A two-helix minibinder against a BON domain-containing protein

The starting design was a 66-residue minibinder that laid two helices against a largely helical face of a BON domain-containing protein from Alphaproteobacteria.

Target sequence: MDNITSKVGDAISDTTITTKIKAKLAADSIASAYNISVETNQGVVTVSGKAPNQEAVDRTINIVKDTDGVREVKNNLTIQD

Starting design: SSMSLEEKFKEIKDIDKELDDIMAAIAAIAQSDGSDGKGGDRAKRKKELIQKLQKLIKEVEDVLAS

Along the binder's first helix, Leu5 and Phe9 covered a nonpolar patch formed by target Val8, Ala11 and Ile12. Midway, binder Asp16 and Asp20 formed salt bridges with target Lys22, and farther on, binder Ala27 met target Tyr34 in a loop. From the second helix, Leu53 and Ile57 rested on target Ala23. All structures and binding effects described here were predicted by computation, and none was measured.

For the R42L variant, the predicted strength of binding shrank. Neither arginine nor leucine at this second-helix position held a steady contact, yet the binder shifted. Its second helix gained contacts with target Ala26, while first-helix contacts with target Lys22 and Ala33 were lost. Local contacts did not explain the movement.

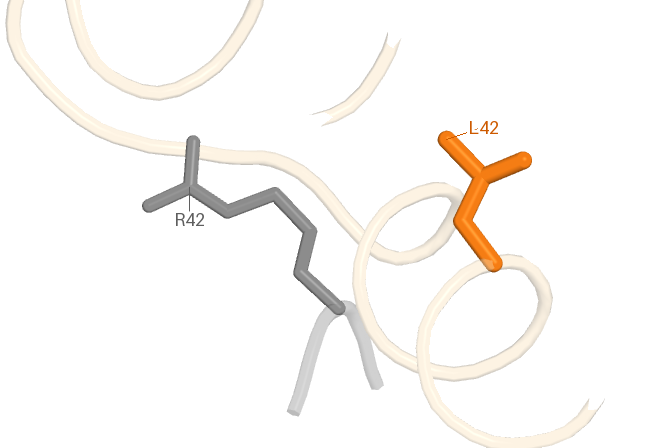
R42L is shown with the old binder laid onto the new pose and no target residue near enough to draw; close-ups show old side chains in gray, new ones in orange and target residues in blue. Throughout, dashed lines are the polar contacts of just the one model drawn; the description keeps to bonds found in a majority of the models.

Under K10Q/D16V/V63I, the modelled interface became far weaker, and the binder could not be placed reliably. Of the replaced residues, only Asp16 had engaged the target, pairing with its Lys22. Loss of that charge pair was a plausible cause, although this design did not isolate it.

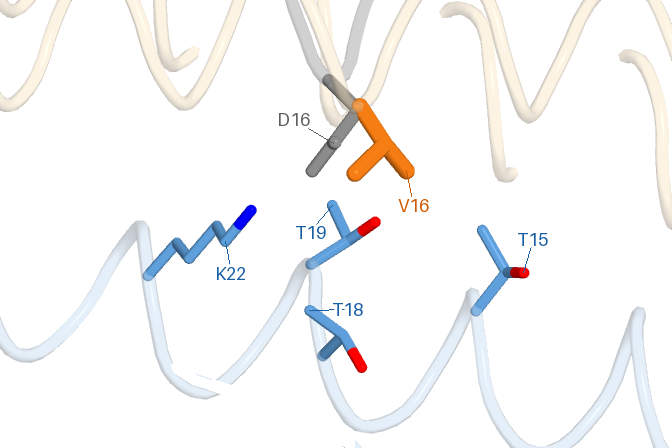
D16V is shown with target Thr15, Thr18, Thr19 and Lys22.

Following A27Q, predicted affinity decreased relative to the starting design. Alanine had lain against target Tyr34, whereas glutamine met target Asn35, and binder Ala30 lost its contact with target Ala33. A polar amide may have been a poor substitute for nonpolar contact beside the aromatic ring.

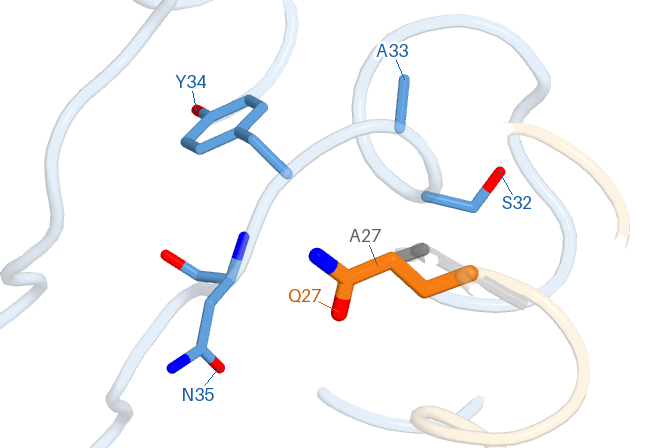
A27Q is shown with target Ser32, Ala33, Tyr34 and Asn35.

The I57Y variant brought no predicted gain or loss and was not retained. Tyrosine covered target Ala23 as isoleucine had, although binder Gln31 lost its hydrogen bond to the backbone of target Ala33. The position apparently accepted a ring without profiting from it.

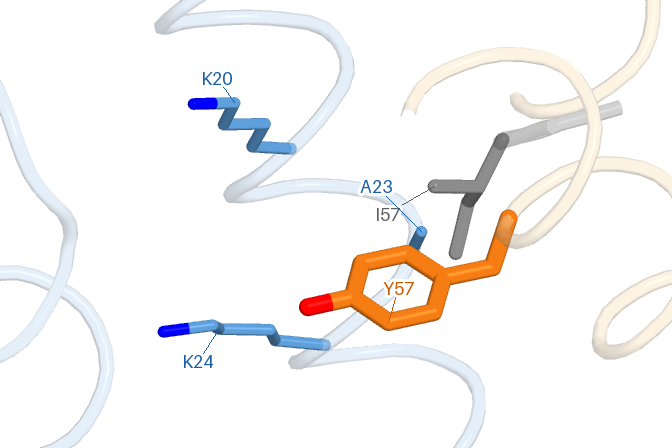
I57Y is shown with target Lys20, Ala23 and Lys24.

With A27I/Q31R/I57V, computed binding strength fell. Binder Ile27 met target Asn35 instead of Tyr34, and the smaller Val57 met target Thr19 instead of Ala23. Binder Arg31 only grazed target Asn35, giving up glutamine's backbone hydrogen bond. The loss could not be assigned to any one replacement.

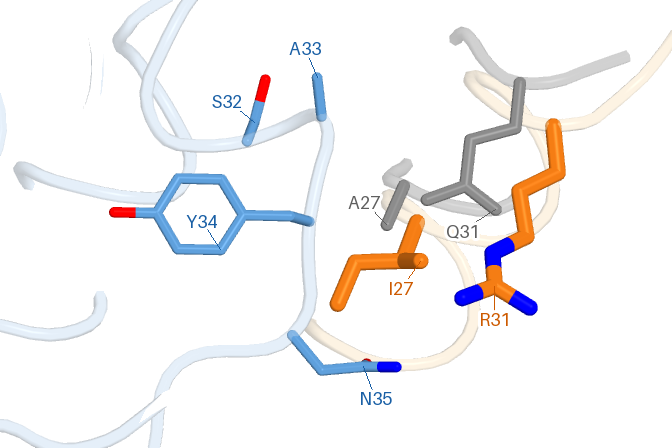
A27I and Q31R are shown with target Ser32, Ala33, Tyr34 and Asn35.

Under L5I, the predicted interface became neither stronger nor weaker. Both isomers lay against target Val8, suggesting that branching mattered little at this end of the first helix. The starting design remained the best design so far.

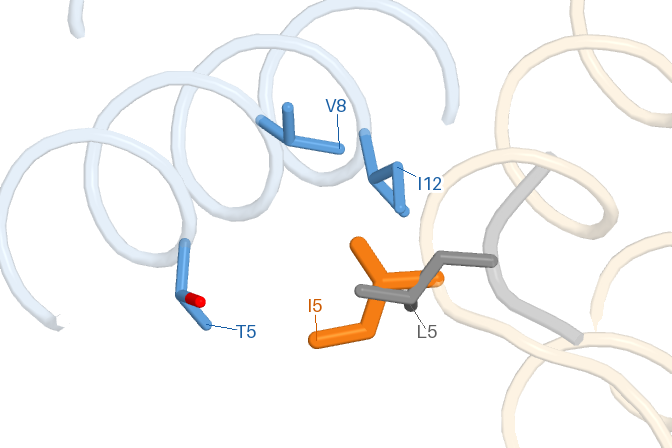
L5I is shown with target Thr5, Val8 and Ile12.

After L5Q/F9Y/D16A, expected affinity decreased sharply, and no dependable arrangement of the complex emerged. The replacements added polar groups where the binder had covered target Val8, Ala11 and Ile12, and removed a carboxylate that had paired with target Lys22. Either change could have done harm.

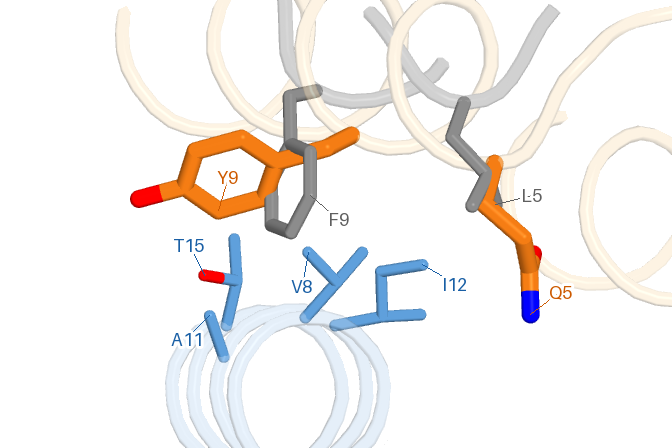
F9Y and L5Q are shown with target Val8, Ala11, Ile12 and Thr15.

The A27D variant was dropped, being predicted to bind far worse. Its placement was too uncertain for new contacts to be read. A carboxylate where alanine had touched target Tyr34 would probably have had to shed water without finding a compensating charge.

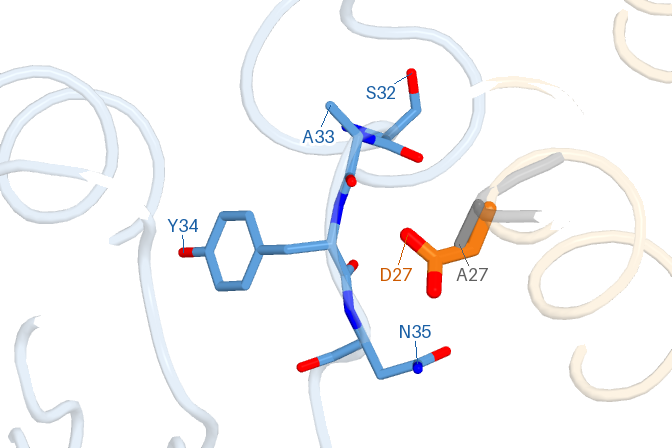
A27D, laid onto the earlier design's pose, is shown with target Ser32, Ala33, Tyr34 and Asn35.

For the F9L variant, the predicted strength of binding grew, making it the best design so far. Leucine covered target Ala11 and Ile12 just as phenylalanine had, while binder Leu64 parted from target Thr16. The smaller aliphatic side chain may have fitted the helical surface more comfortably, but the contacts alone did not explain the gain.

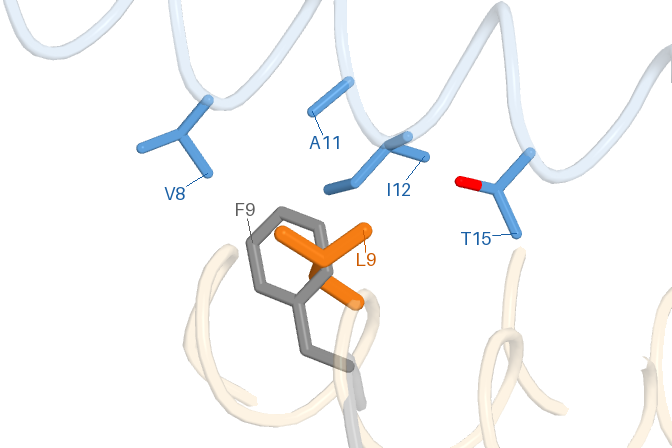
F9L is shown with target Val8, Ala11, Ile12 and Thr15.

With I26V added to F9L, the modelled interface was about as strong as before. The shorter valine only brushed target Ala26 and Ser32, which isoleucine had covered. New contacts may have compensated, since binder Met23 reached target Leu25 and the backbones of binder Ala27 and target Ser32 formed a hydrogen bond. Isoleucine was kept.

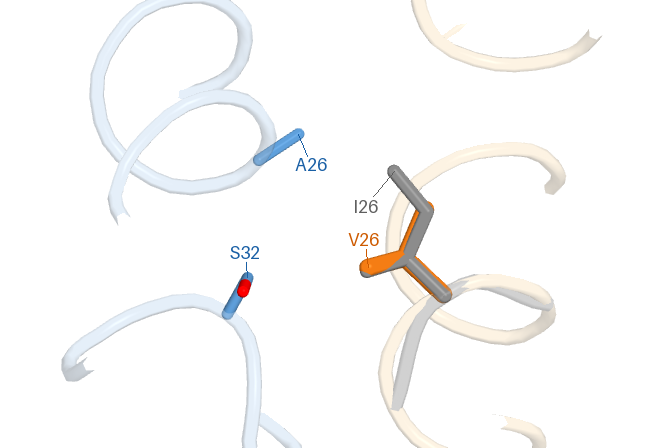
I26V is shown with target Ala26 and Ser32.

Following Q54F, computed affinity was maintained. Glutamine at this second-helix position had made no lasting contact, and phenylalanine merely skimmed target Ala27, probably burying too little surface to matter. The replacement was not carried forward.

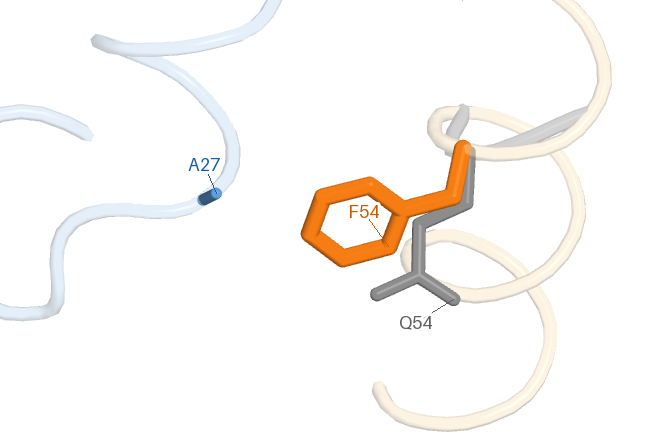
Q54F is shown with target Ala27.

The L9W/I26V/L53F variant was discarded, with far worse predicted binding. Binder Trp9 still covered target Ala11 and Ile12, Val26 scarcely reached target Ser32, and Phe53 extended onto target Lys22. Meanwhile, binder Asp16 and Leu19 lost their packing against that lysine. Because I26V alone had been neutral, the added aromatic bulk was the likelier cause, though neither ring was tested separately.

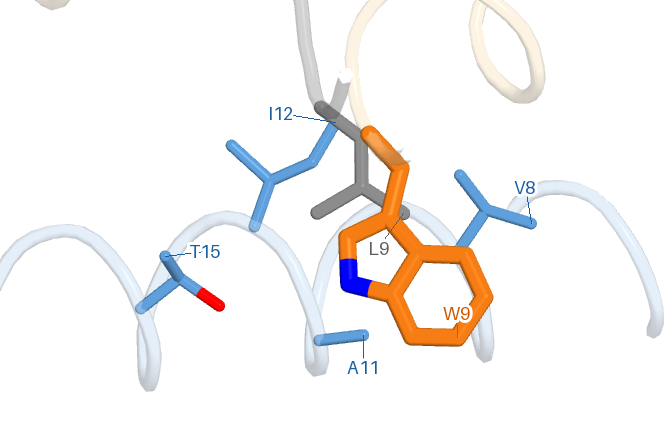
L9W is shown with target Val8, Ala11, Ile12 and Thr15.

For L19D, modelled binding strength shrank greatly. Leucine, in the middle of the first helix, had lain against target Thr19 and Lys22. Aspartate hydrogen-bonded to the threonine and still touched the lysine, but formed no salt bridge, and binder Leu5 and Leu9 lost contact with target Ile12. The hydrogen bond apparently could not repay the cost of placing a charge in a nonpolar seat.

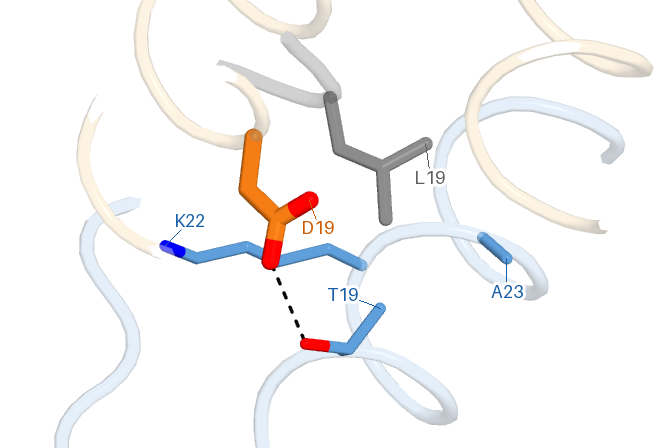
L19D is shown with target Thr19, Lys22 and Ala23.

Under A27I, the predicted interface became stronger, and F9L/A27I became the best design so far. Isoleucine kept the contact with target Tyr34 and added target Asn35. Elsewhere, binder Met23, Ile50 and Ile57 gained contacts with target Ala26, Ala27 and Lys20, respectively, while binder Ala30 left target Ala33. Given the results with glutamine and aspartate, the loop seemed to reward additional nonpolar surface. The earlier loss with A27I/Q31R/I57V therefore probably reflected the accompanying replacements or the different background.

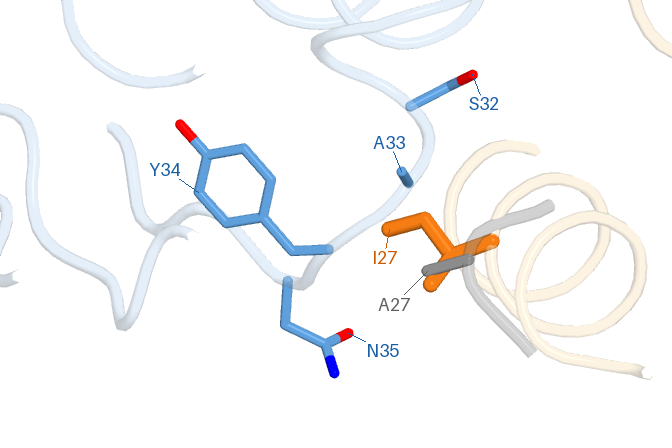
A27I is shown with target Ser32, Ala33, Tyr34 and Asn35.

Following S32A/K38R/K46R, predicted affinity increased over the best design so far, and all three replacements were carried forward. Binder positions 32, in the loop, and 38, in the second helix, had no stable target contact before or after. Binder Lys46 had only grazed target Ser29 and Ser32, whereas Arg46 hydrogen-bonded to the backbone of target Ala27. Arginine is a good donor to backbone carbonyls, making this a plausible source of the gain, but its contribution was not isolated.

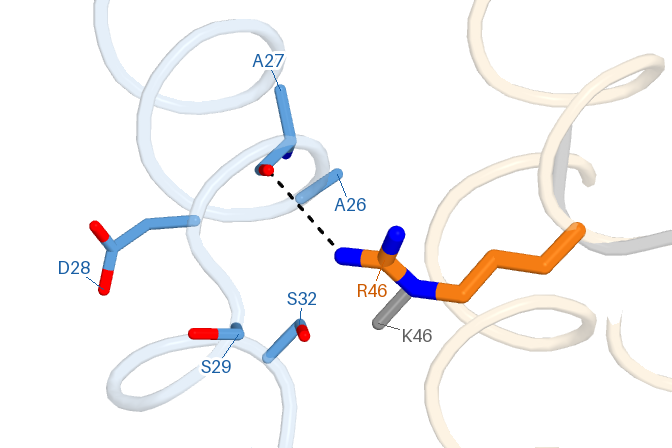
K46R is shown with target Ala26, Ala27, Asp28, Ser29 and Ser32.

The R42L/K44R/I50V variant was dropped, as it was expected to bind far worse. Binder positions 42 and 44 still had no regular partner on the target, but the binder shifted, and its residue 50 moved from target Ala27 to Ala23. The first helix lost contacts with target Ala11 and Thr15, along with a hydrogen bond from its Asp16 to target Thr19. R42L alone had also displaced the binder, which made it a suspect.

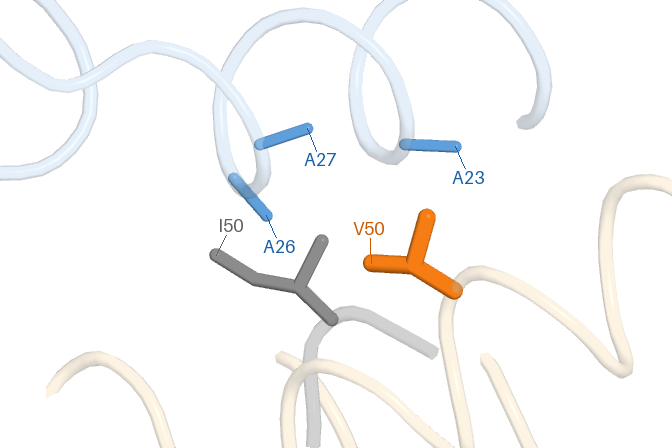
I50V is shown with target Ala23, Ala26 and Ala27, with the old binder laid onto the new pose.

For D16V alone, the computed strength of binding fell steeply. Aspartate had combined a salt bridge to target Lys22 with a hydrogen bond to target Thr19. Valine could form neither, and made only glancing contact with those residues and target Thr15. This supported the inference that losing binder Asp16 had hurt the earlier combinations.

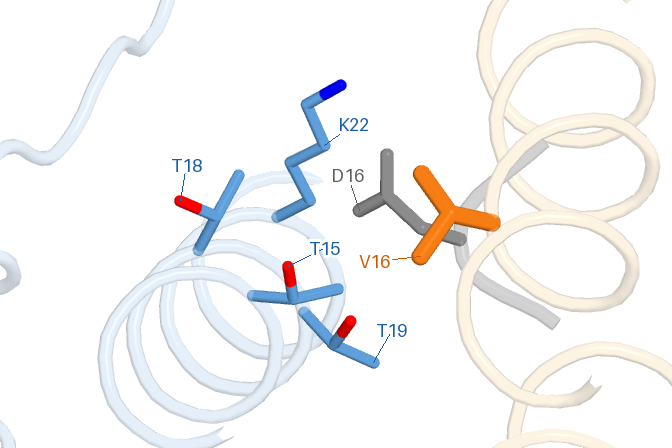
D16V is shown with target Thr15, Thr18, Thr19 and Lys22.

Under I50V alone, the predicted interface became neither stronger nor weaker, and isoleucine was kept. Valine preserved the contact with target Ala27, and binder Arg46 gained a hydrogen bond to target Ser32. The shorter side chain was thus unlikely by itself to explain the loss with R42L/K44R/I50V.

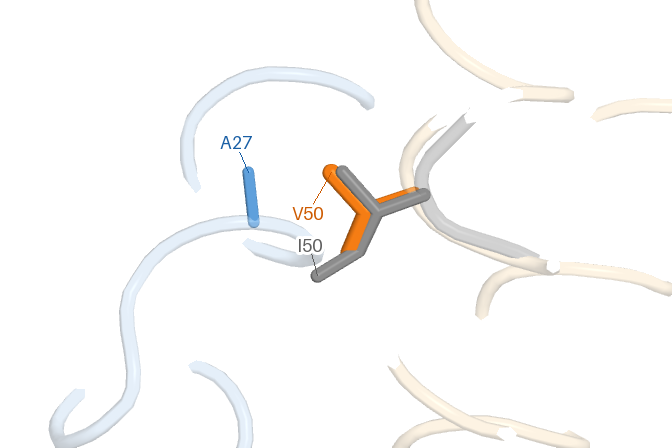
I50V is shown with target Ala27.

The best design overall carried F9L/A27I/S32A/K38R/K46R. It was predicted to bind far better than the starting design, with a confidently modelled interface.

Final design: SSMSLEEKLKEIKDIDKELDDIMAAIIAIAQADGSDGRGGDRAKRRKELIQKLQKLIKEVEDVLAS

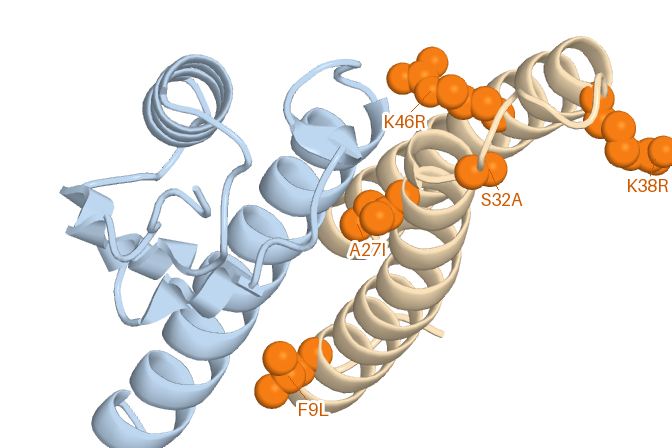
The final complex is shown with the target in pale blue, the binder in pale orange and side chains that differ from the start as orange spheres.

The predictions favored a binder with a polar anchor set among aliphatic contacts. Binder Asp16 engaged target Thr19 and Lys22, supported by Asp20, which was never varied, and flanked by nonpolar Leu19 and Met23. At one end of the first helix, leucine at position 9 suited target Ala11 and Ile12. At the other, isoleucine at position 27 suited target Tyr34 and Asn35. On the second helix, Ile50, Leu53 and Ile57 covered target Ala27, Ala26 and Ala23, while binder Gln31 and Arg46 supplied hydrogen bonds to the target backbone.

The single replacements tried at binder positions 5, 26, 50, 54 and 57 made little difference. The predictions argued against removing the carboxylate at 16, placing one at 19 or 27, putting glutamine at 27, or exchanging Arg42 for leucine despite its lack of steady contact. Less certainly, they also disfavored large aromatic side chains at 9 and 53 together.